The target was the beta-lactamase-inhibitor-like PepSY-like domain-containing protein from Elizabethkingia.

Target sequence: MKKMFYLASLLIGGAAFAQITTNEINGIKVNMPLTELNAKFKQDIKPKVVENFTDEPENFTPVTINGTKYNLIFVKDFYSPEKILVYSVATTDPKSKGKNPIGIGSTLAELKKAYAKESTDTTGNTFTVYQKDKGERILIFKLKNNKVTRIFASVFAAG

Starting binder sequence: MIEIEIDPKRKRMKLKSKKGIVFIYGVKGRVVFTAFIGDSYQVVIAKTKEEAEEILNKYLEKLQ

Structure prediction before any mutation:
């Protein structure tokens, strides 16, 4: 029994799949403290901390973690401004793929099929997945020519 | 046409049209706008009622 569970765990955990959800990309979590991020990934990120946190290049702190490139937006915690938090994590790197095989290069049809049971919206070239229950996180897919070119998980600043 | 959804639990309004979506949320005396218009994603915080009304009118025009 236990040996079977170990073997199954190894088989499942042996595939290096990118984890893309409304809360994280590959273990980089929305609302994660900078100190935790640096400790977890053995990094020494010195971030650009912003007050205007739109998804625009002037707000990004670019990082490479385990061979994958990300753009992070860092903010001060509203309630404890001495703490620096990940507001959003974005990637354009093809190595960053979600479950089965949603990621960079996916089509809108593939996104709609994969997220059919989730709360979602399509506006222009943007496909948005809203976190269930609490709804404090979003996962956003940007498309160009019907292919995902950018993915980001973010604080949902609408509650 | 602008569709309006209200989420009373979150004190949030969602405005949706073919041109985009704007969420409007009140928190601690401020009004937060989260907008998906065209290919843009924006978060705008109004510090006064007058600023909130101005931003709302701008987004209503963009959603038309």
């Amino acid at each position: 029994m236990k040996k079977m569970f170990y073997l199954a765990s190894l088989l499942i955990g042996g595939a290096a799949f990118a984890q893309i959800t409304t809360n994280e990309i590959n273990g980089i979590k929305v609302n994660m403290p900078l100190t935790e991020l640096n400790a977890k990934f053995k990094q020494d990120i010195k971030p650009k901390v912003v007050e205007n946190f739109t998804d625009e290049p002037e707000n990004f702190t670019p990082v490479t973690i385990n061979g994958t490139k990300y753009n992070l937006i860092f903010v001060k915690d509203f309630y404890s401004p001495e703490k620096i938090l990940v507001y959003s994590v974005a990637t354009t790197d093809p190595k960053s793929k979600g479950k089965n095989p949603i990621g960079i290069g996916s089509t809108l049809a593939e996104l709609k099929k994969a997220y059919a049971k989730e709360s979602t919206d399509t506006t222009g070239n943007t496909f948005t997945v809203y976190q269930k229950d609490k709804g404090e996180r979003i996962l956003i897919f940007k498309l160009k020519n019907n292919k995902v070119t950018r993915i980001f998980a973010s604080v949902f600043a609408a509650g | 046409m602008i569709e309006i959804e209200i989420d009373p639990k979150r004190k949030r309004m969602k405005l949706k049209s073919k041109k985009g979506i704007v969420f409007i949320y009140g928190v601690k005396g401020r009004v937060v706008f989260t907008a998906f218009i065209g290919d843009s994603y924006q978060v705008v915080i109004a510090k006064t009622k007058e600023e909130a009304e101005e931003i709302l009118n701008k987004y209503l025009e963009k959603l038309q």

All structures and binding effects described here came from a prediction model, not from laboratory measurement.

R12V, in the binder's second strand, gave a much lower predicted affinity than the parent sequence. The arginine had lain against target A158 and hydrogen-bonded to its backbone. Valine is short and has no side-chain donor, which probably explained why the variant could not be placed reliably on the target.

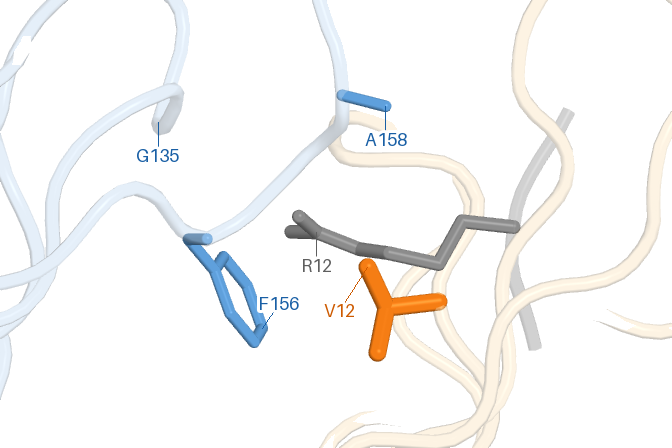
R12V near target G135, F156 and A158, with the old side chain in gray, the new one in orange and target residues in blue. Each close-up shows one of several predicted models, with close polar atoms joined by dashes; the description keeps to bonds found in a majority of the models.

Y25G, in the third strand, was strongly disfavored by the calculation. The tyrosine had covered target A158 and G159, whereas the variant had no dependable binding mode. Glycine removes the side chain and forms strands poorly, so both packing and the binder's own sheet may have suffered.

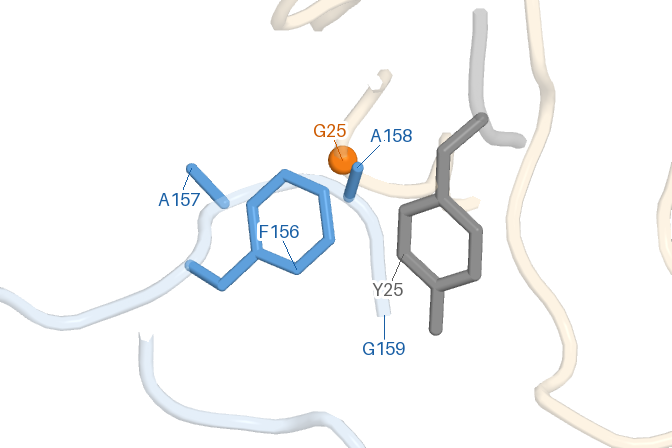
Y25G laid onto the parent's pose, near target F156, A157, A158 and G159.

With K14R, in the second strand, predicted affinity was lower. The lysine had formed a salt bridge with target D121. Arginine preserved the charge, yet the complex became uncertain, suggesting that the size or geometry of the charged group also mattered.

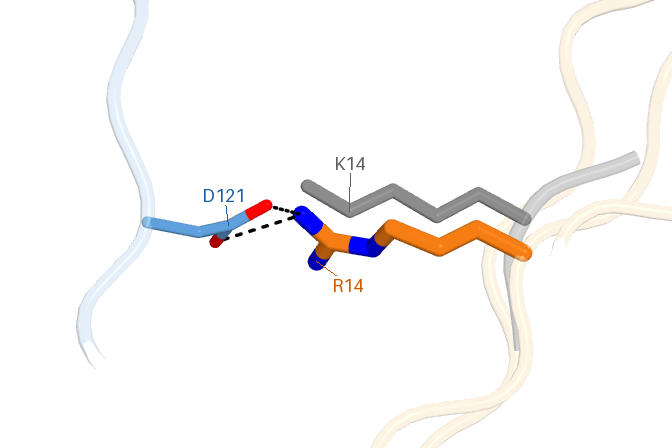
K14R beside target D121.

R10Q+F36M+Y41W was far inferior by the score. In the parent, the binder's loop residue R10 had hydrogen-bonded to the backbone of target D133 and K134. F36 and Y41, in the fourth and fifth strands, had shared a hydrophobic patch around target I138 and I140. No convincing complex emerged, and the loss could not be assigned to any one mutation.

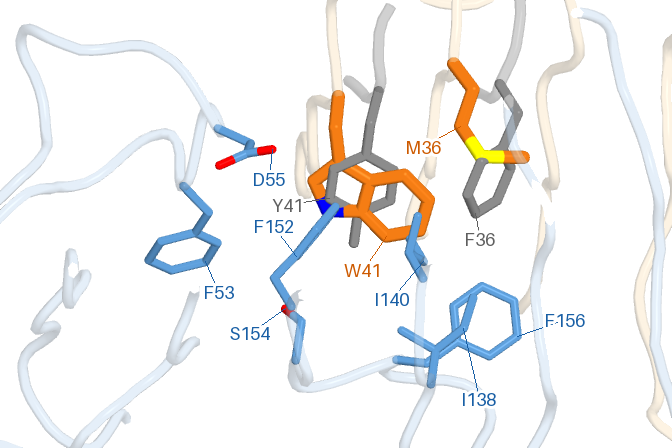
Y41W and F36M among target F53, D55, I138, I140, F152, S154 and F156.

The calculation also strongly disfavored R12K+F23L+Y41V. These mutations shortened the side chain that bonded to target A158, removed a third-strand ring from target Y130, F156 and A158, and removed another from target I138, I140 and F152. Reduced packing was a plausible reason for the unresolved pose, but the mutations were not separated.

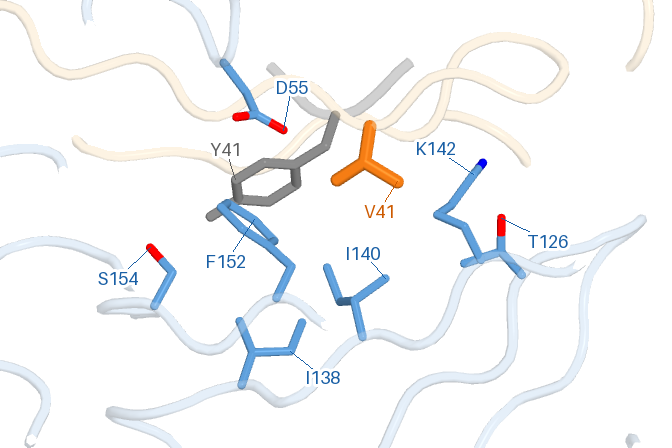
Y41V near target D55, I138, I140, F152 and S154.

R10N lowered the predicted affinity, and the binder's position became uncertain. Asparagine can donate hydrogen bonds, but it is neutral and was probably too short to reach the backbone of target D133 and K134 as arginine had.

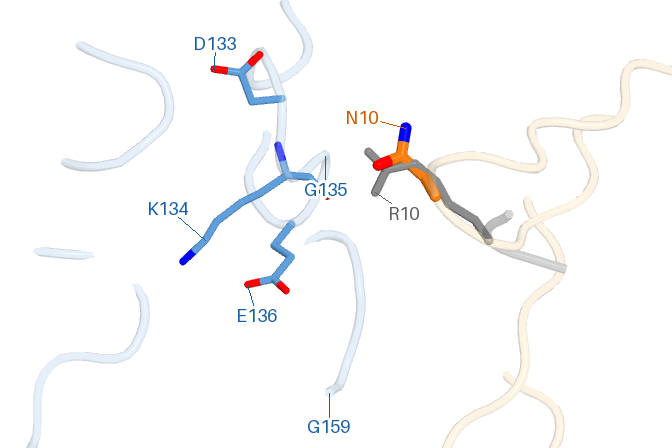
R10N near target D133, K134, G135, E136 and G159.

For R10W, predicted affinity was much lower, again without a trustworthy pose. Tryptophan offered bulk in place of arginine's flexibility and charge. Together, the substitutions at this position suggested that the polar target loop suited a long, positively charged donor.

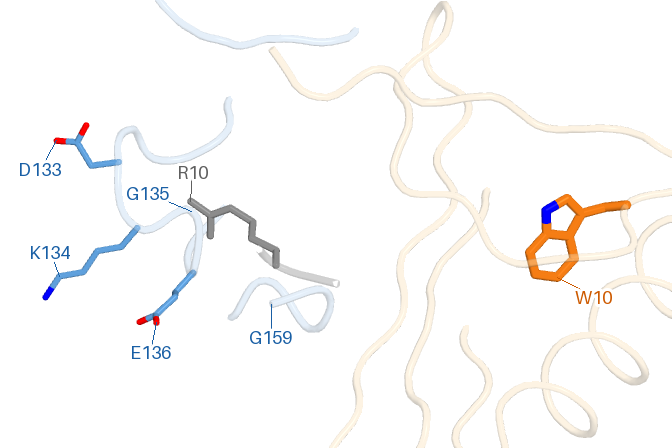
R10W laid onto the parent's pose, near target D133, K134, G135, E136 and G159.

V44W, in the fifth strand, was superior by the score and became the parent sequence. Valine had made no consistent contact, while the larger indole reached target N52. Elsewhere, binder Y25 gained a hydrogen bond to the backbone of target A157, and binder V27 and V32 met target Y79 and F78, respectively, although binder F36 left target T128. The gain may have reflected this broader seating as well as the new ring.

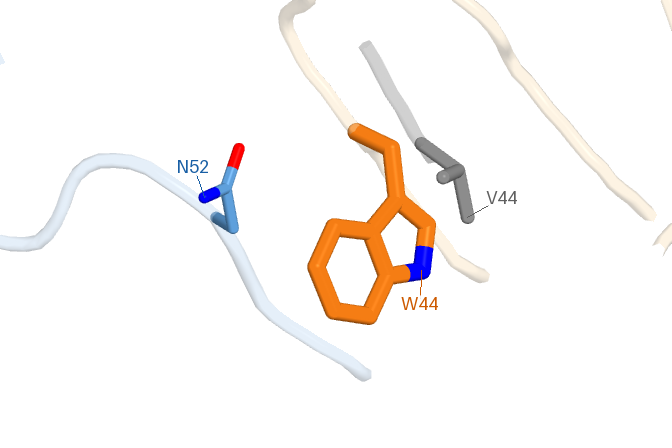
V44W beside target N52.

Y41F had a lower predicted affinity than the new parent. The main-chain pairing with target D55 survived, but removing the hydroxyl eliminated a hydrogen bond to target S154, and the ring lost contact with target I138 and I140. Binder Y25 also lost its bond to target A157. In this setting, the hydroxyl appeared to help position the ring.

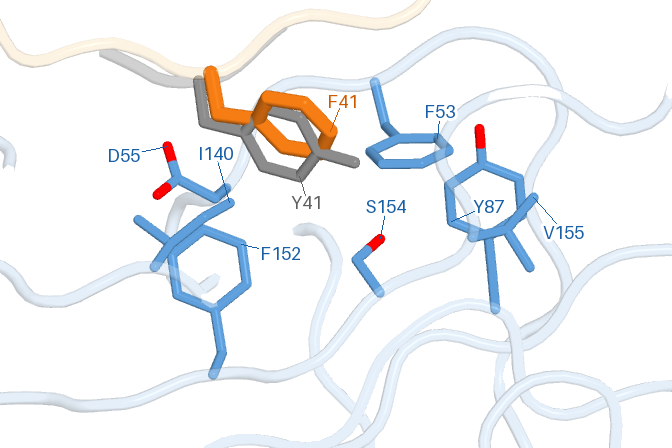
Y41F among target F53, D55, Y87, I140, F152, S154 and V155.

I21V, in the third strand, proved far inferior by the score. Isoleucine had rested against target D121, but valine, one carbon smaller, made no lasting contact. The salt bridge from binder K14 to target D121 disappeared too, as did contacts from binder R12 to target G135 and F156. New packing around target A158 and G159 apparently did not compensate.

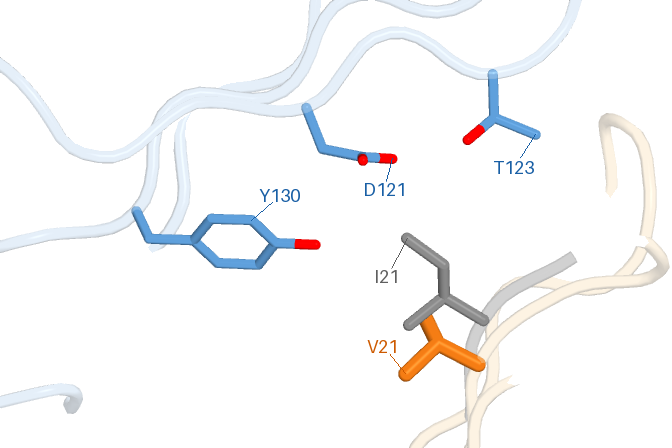
I21V near target D121, T123 and Y130.

R10N+Y41F+W44R sharply reduced the predicted affinity and left the binding mode undetermined. It combined two mutations that had each been disfavored alone with removal of the indole from target N52. Their individual shares of the loss were unknown.

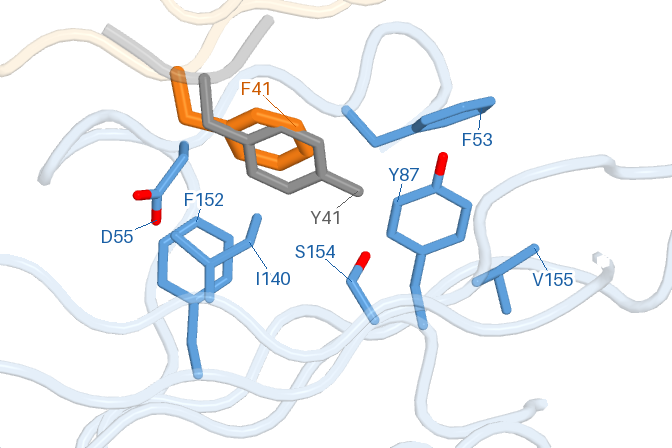
Y41F, from the triple variant, near target F53, D55, Y87, I140, F152, S154 and V155.

V43Y was heavily disfavored by the calculation. This fifth-strand valine had paired its backbone with target F53 while its side chain nestled against target F53 and Y87. No reliable complex was found with tyrosine, which was probably too large to fit there and preserve the pairing.

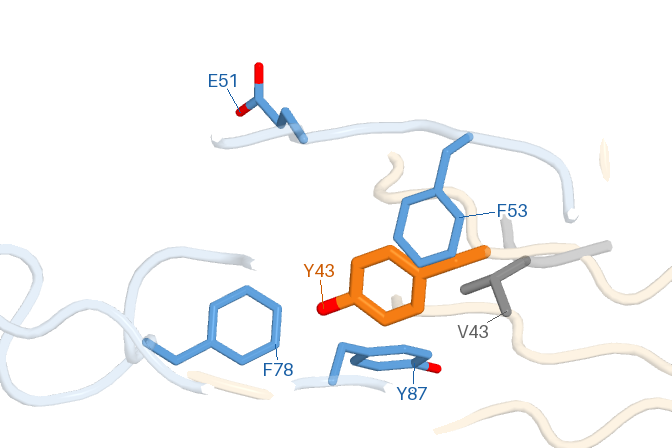
V43Y among target E51, F53, F78 and Y87.

G20M, in the third strand, was inferior by the score. Methionine only grazed target T123, as glycine had, so its length added no useful packing. Meanwhile, binder Y25 lost its bond to target A157 and binder Y41 left target I138. The local contacts did not explain these distant changes.

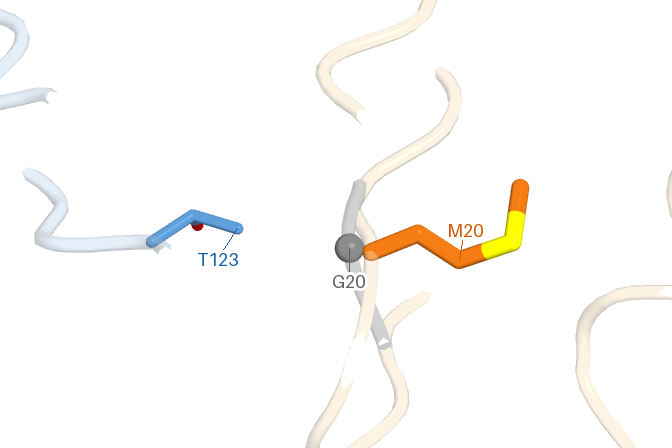
G20M beside target T123.

Predicted affinity was higher with Y25Q, which was carried forward. Glutamine still lay against target A157, though without tyrosine's hydrogen bond to the backbone. Binder V27 moved from target Y79 to A158, binder R30 reached target F78, and binder V32 met target A157, while binder Y41 left target F152. A slimmer side chain may have let its neighbors settle closer. Read alongside Y25G, this suggested that the position needed a side chain but not a ring.

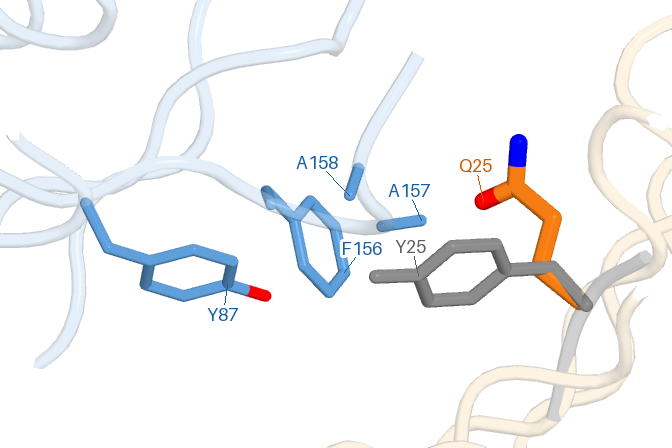
Y25Q near target Y87, F156, A157 and A158.

I45T left the predicted affinity essentially unchanged, and the parent sequence was retained. This fifth-strand position kept its backbone hydrogen bond to target N52, but the smaller, polar threonine no longer touched target F78. New hydrogen bonds from binder K28 and R30 to target Y79 may have offset the lost packing.

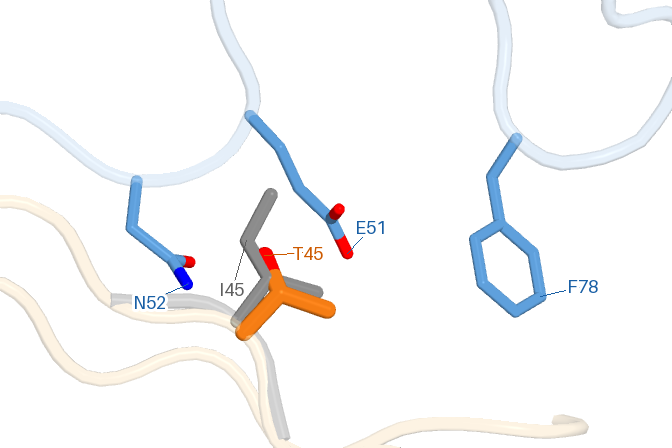
I45T near target E51, N52 and F78.

F36Y+Y41F+Q42E was favored by the calculation and became the parent sequence. The binder shifted on the target. Its Y36 hydrogen-bonded to target T128, kept the packing on I138 and I140, and reached F156 while leaving T126. Binder F41 gave up the hydrogen bond to target S154 but kept the main-chain pairing with D55, and sat among target Y87, F152, S154 and F156. Binder E42 touched target T54, as glutamine had.

In the shifted pose, binder R10 exchanged its bonds to the target backbone for a salt bridge with target E136, despite lying close to the like-charged K134. Because Y41F alone had been disfavored in an earlier parent, its value seemed to depend on its surroundings, and no single mutation could be credited with the gain.

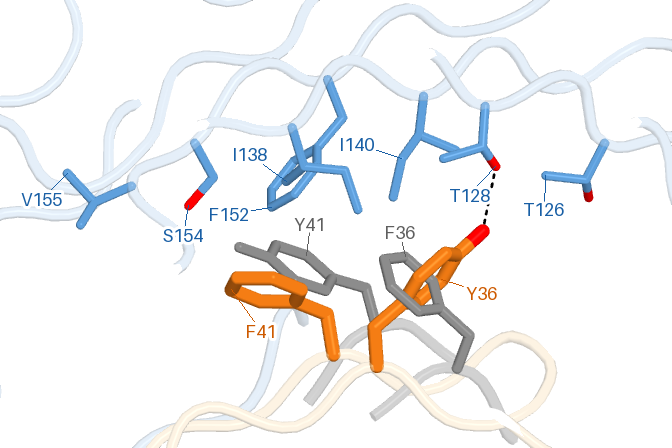
Y41F and F36Y near target T126, T128, I138, I140, F152, S154 and V155.

I21Y gave a far lower predicted affinity. Isoleucine now lay against target Y130 and F156, and tyrosine touched the same residues. However, hydrogen bonds from binder R12 to target A158 and from binder Y36 to target T128 were lost. The bulkier ring may have pushed the binder out of alignment.

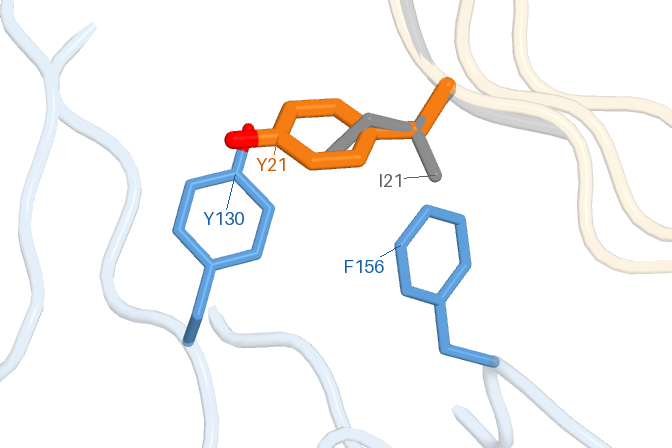
I21Y beside target Y130 and F156.

The reversion F41Y was strongly disfavored by the calculation. The restored hydroxyl bonded to target S154 and the backbone of V155, but the ring left target Y87 and F156 for F53 and D55. Binder T34 and V43 also lost their contacts with target Y87. Satisfying the hydroxyl seemed to cost more in packing than it returned, so in this background the predictions preferred phenylalanine.

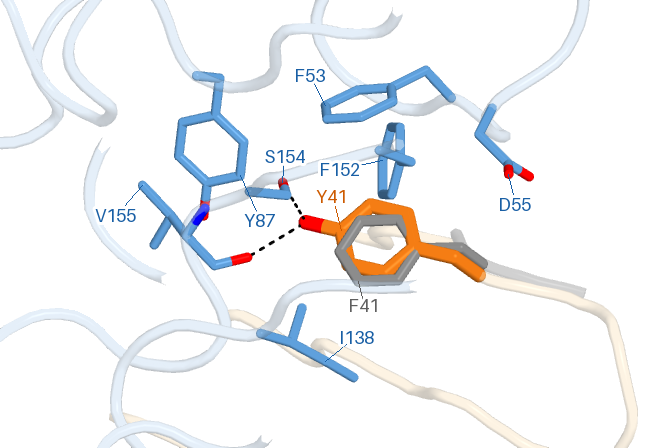
F41Y among target F53, D55, Y87, I138, F152, S154 and V155.

The best design was therefore Y25Q+F36Y+Y41F+Q42E+V44W. It had a confidently modelled interface and was far superior to the starting binder by the score.

Final binder sequence: MIEIEIDPKRKRMKLKSKKGIVFIQGVKGRVVFTAYIGDSFEVWIAKTKEEAEEILNKYLEKLQ

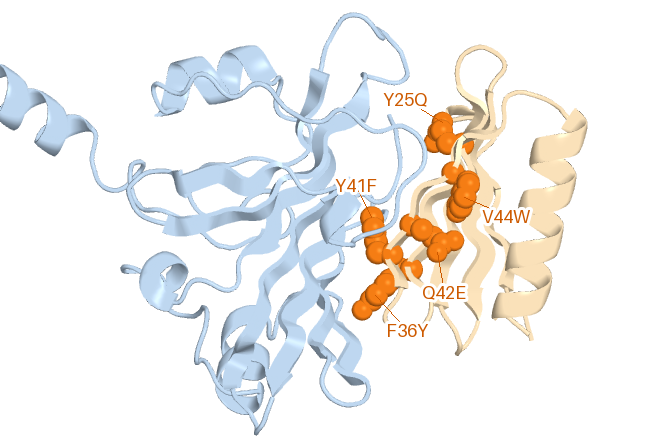
The final complex, with the target in pale blue, the binder in pale orange and side chains that differ from the start as orange spheres.

For this target, the predictions favored a binder strand that paired with target F53 and D55 through positions 41 and 43, with a compact valine at 43 and a tryptophan at 44 reaching target N52. Aromatic rings at binder positions 23, 36 and 41 covered the surface formed by target Y87, I138, I140, F152 and F156. The preferred pairing was tyrosine at 36, bonded to target T128, with phenylalanine at 41, although tyrosine had suited 41 in an earlier setting. Around this core, the calculation favored arginines at binder positions 10 and 12, facing target E136 and A158, isoleucine at 21 and glutamine at 25, while position 45 tolerated threonine.

The changes to avoid, according to the predictions, were replacing either arginine with a neutral residue, shrinking or enlarging position 21, forcing a ring into 43, and stripping 25 to glycine. Arginine at 14 and methionine at 20 were also disfavored. Extra bulk or hydrogen bonds appeared useful only when the surrounding interface stayed well seated.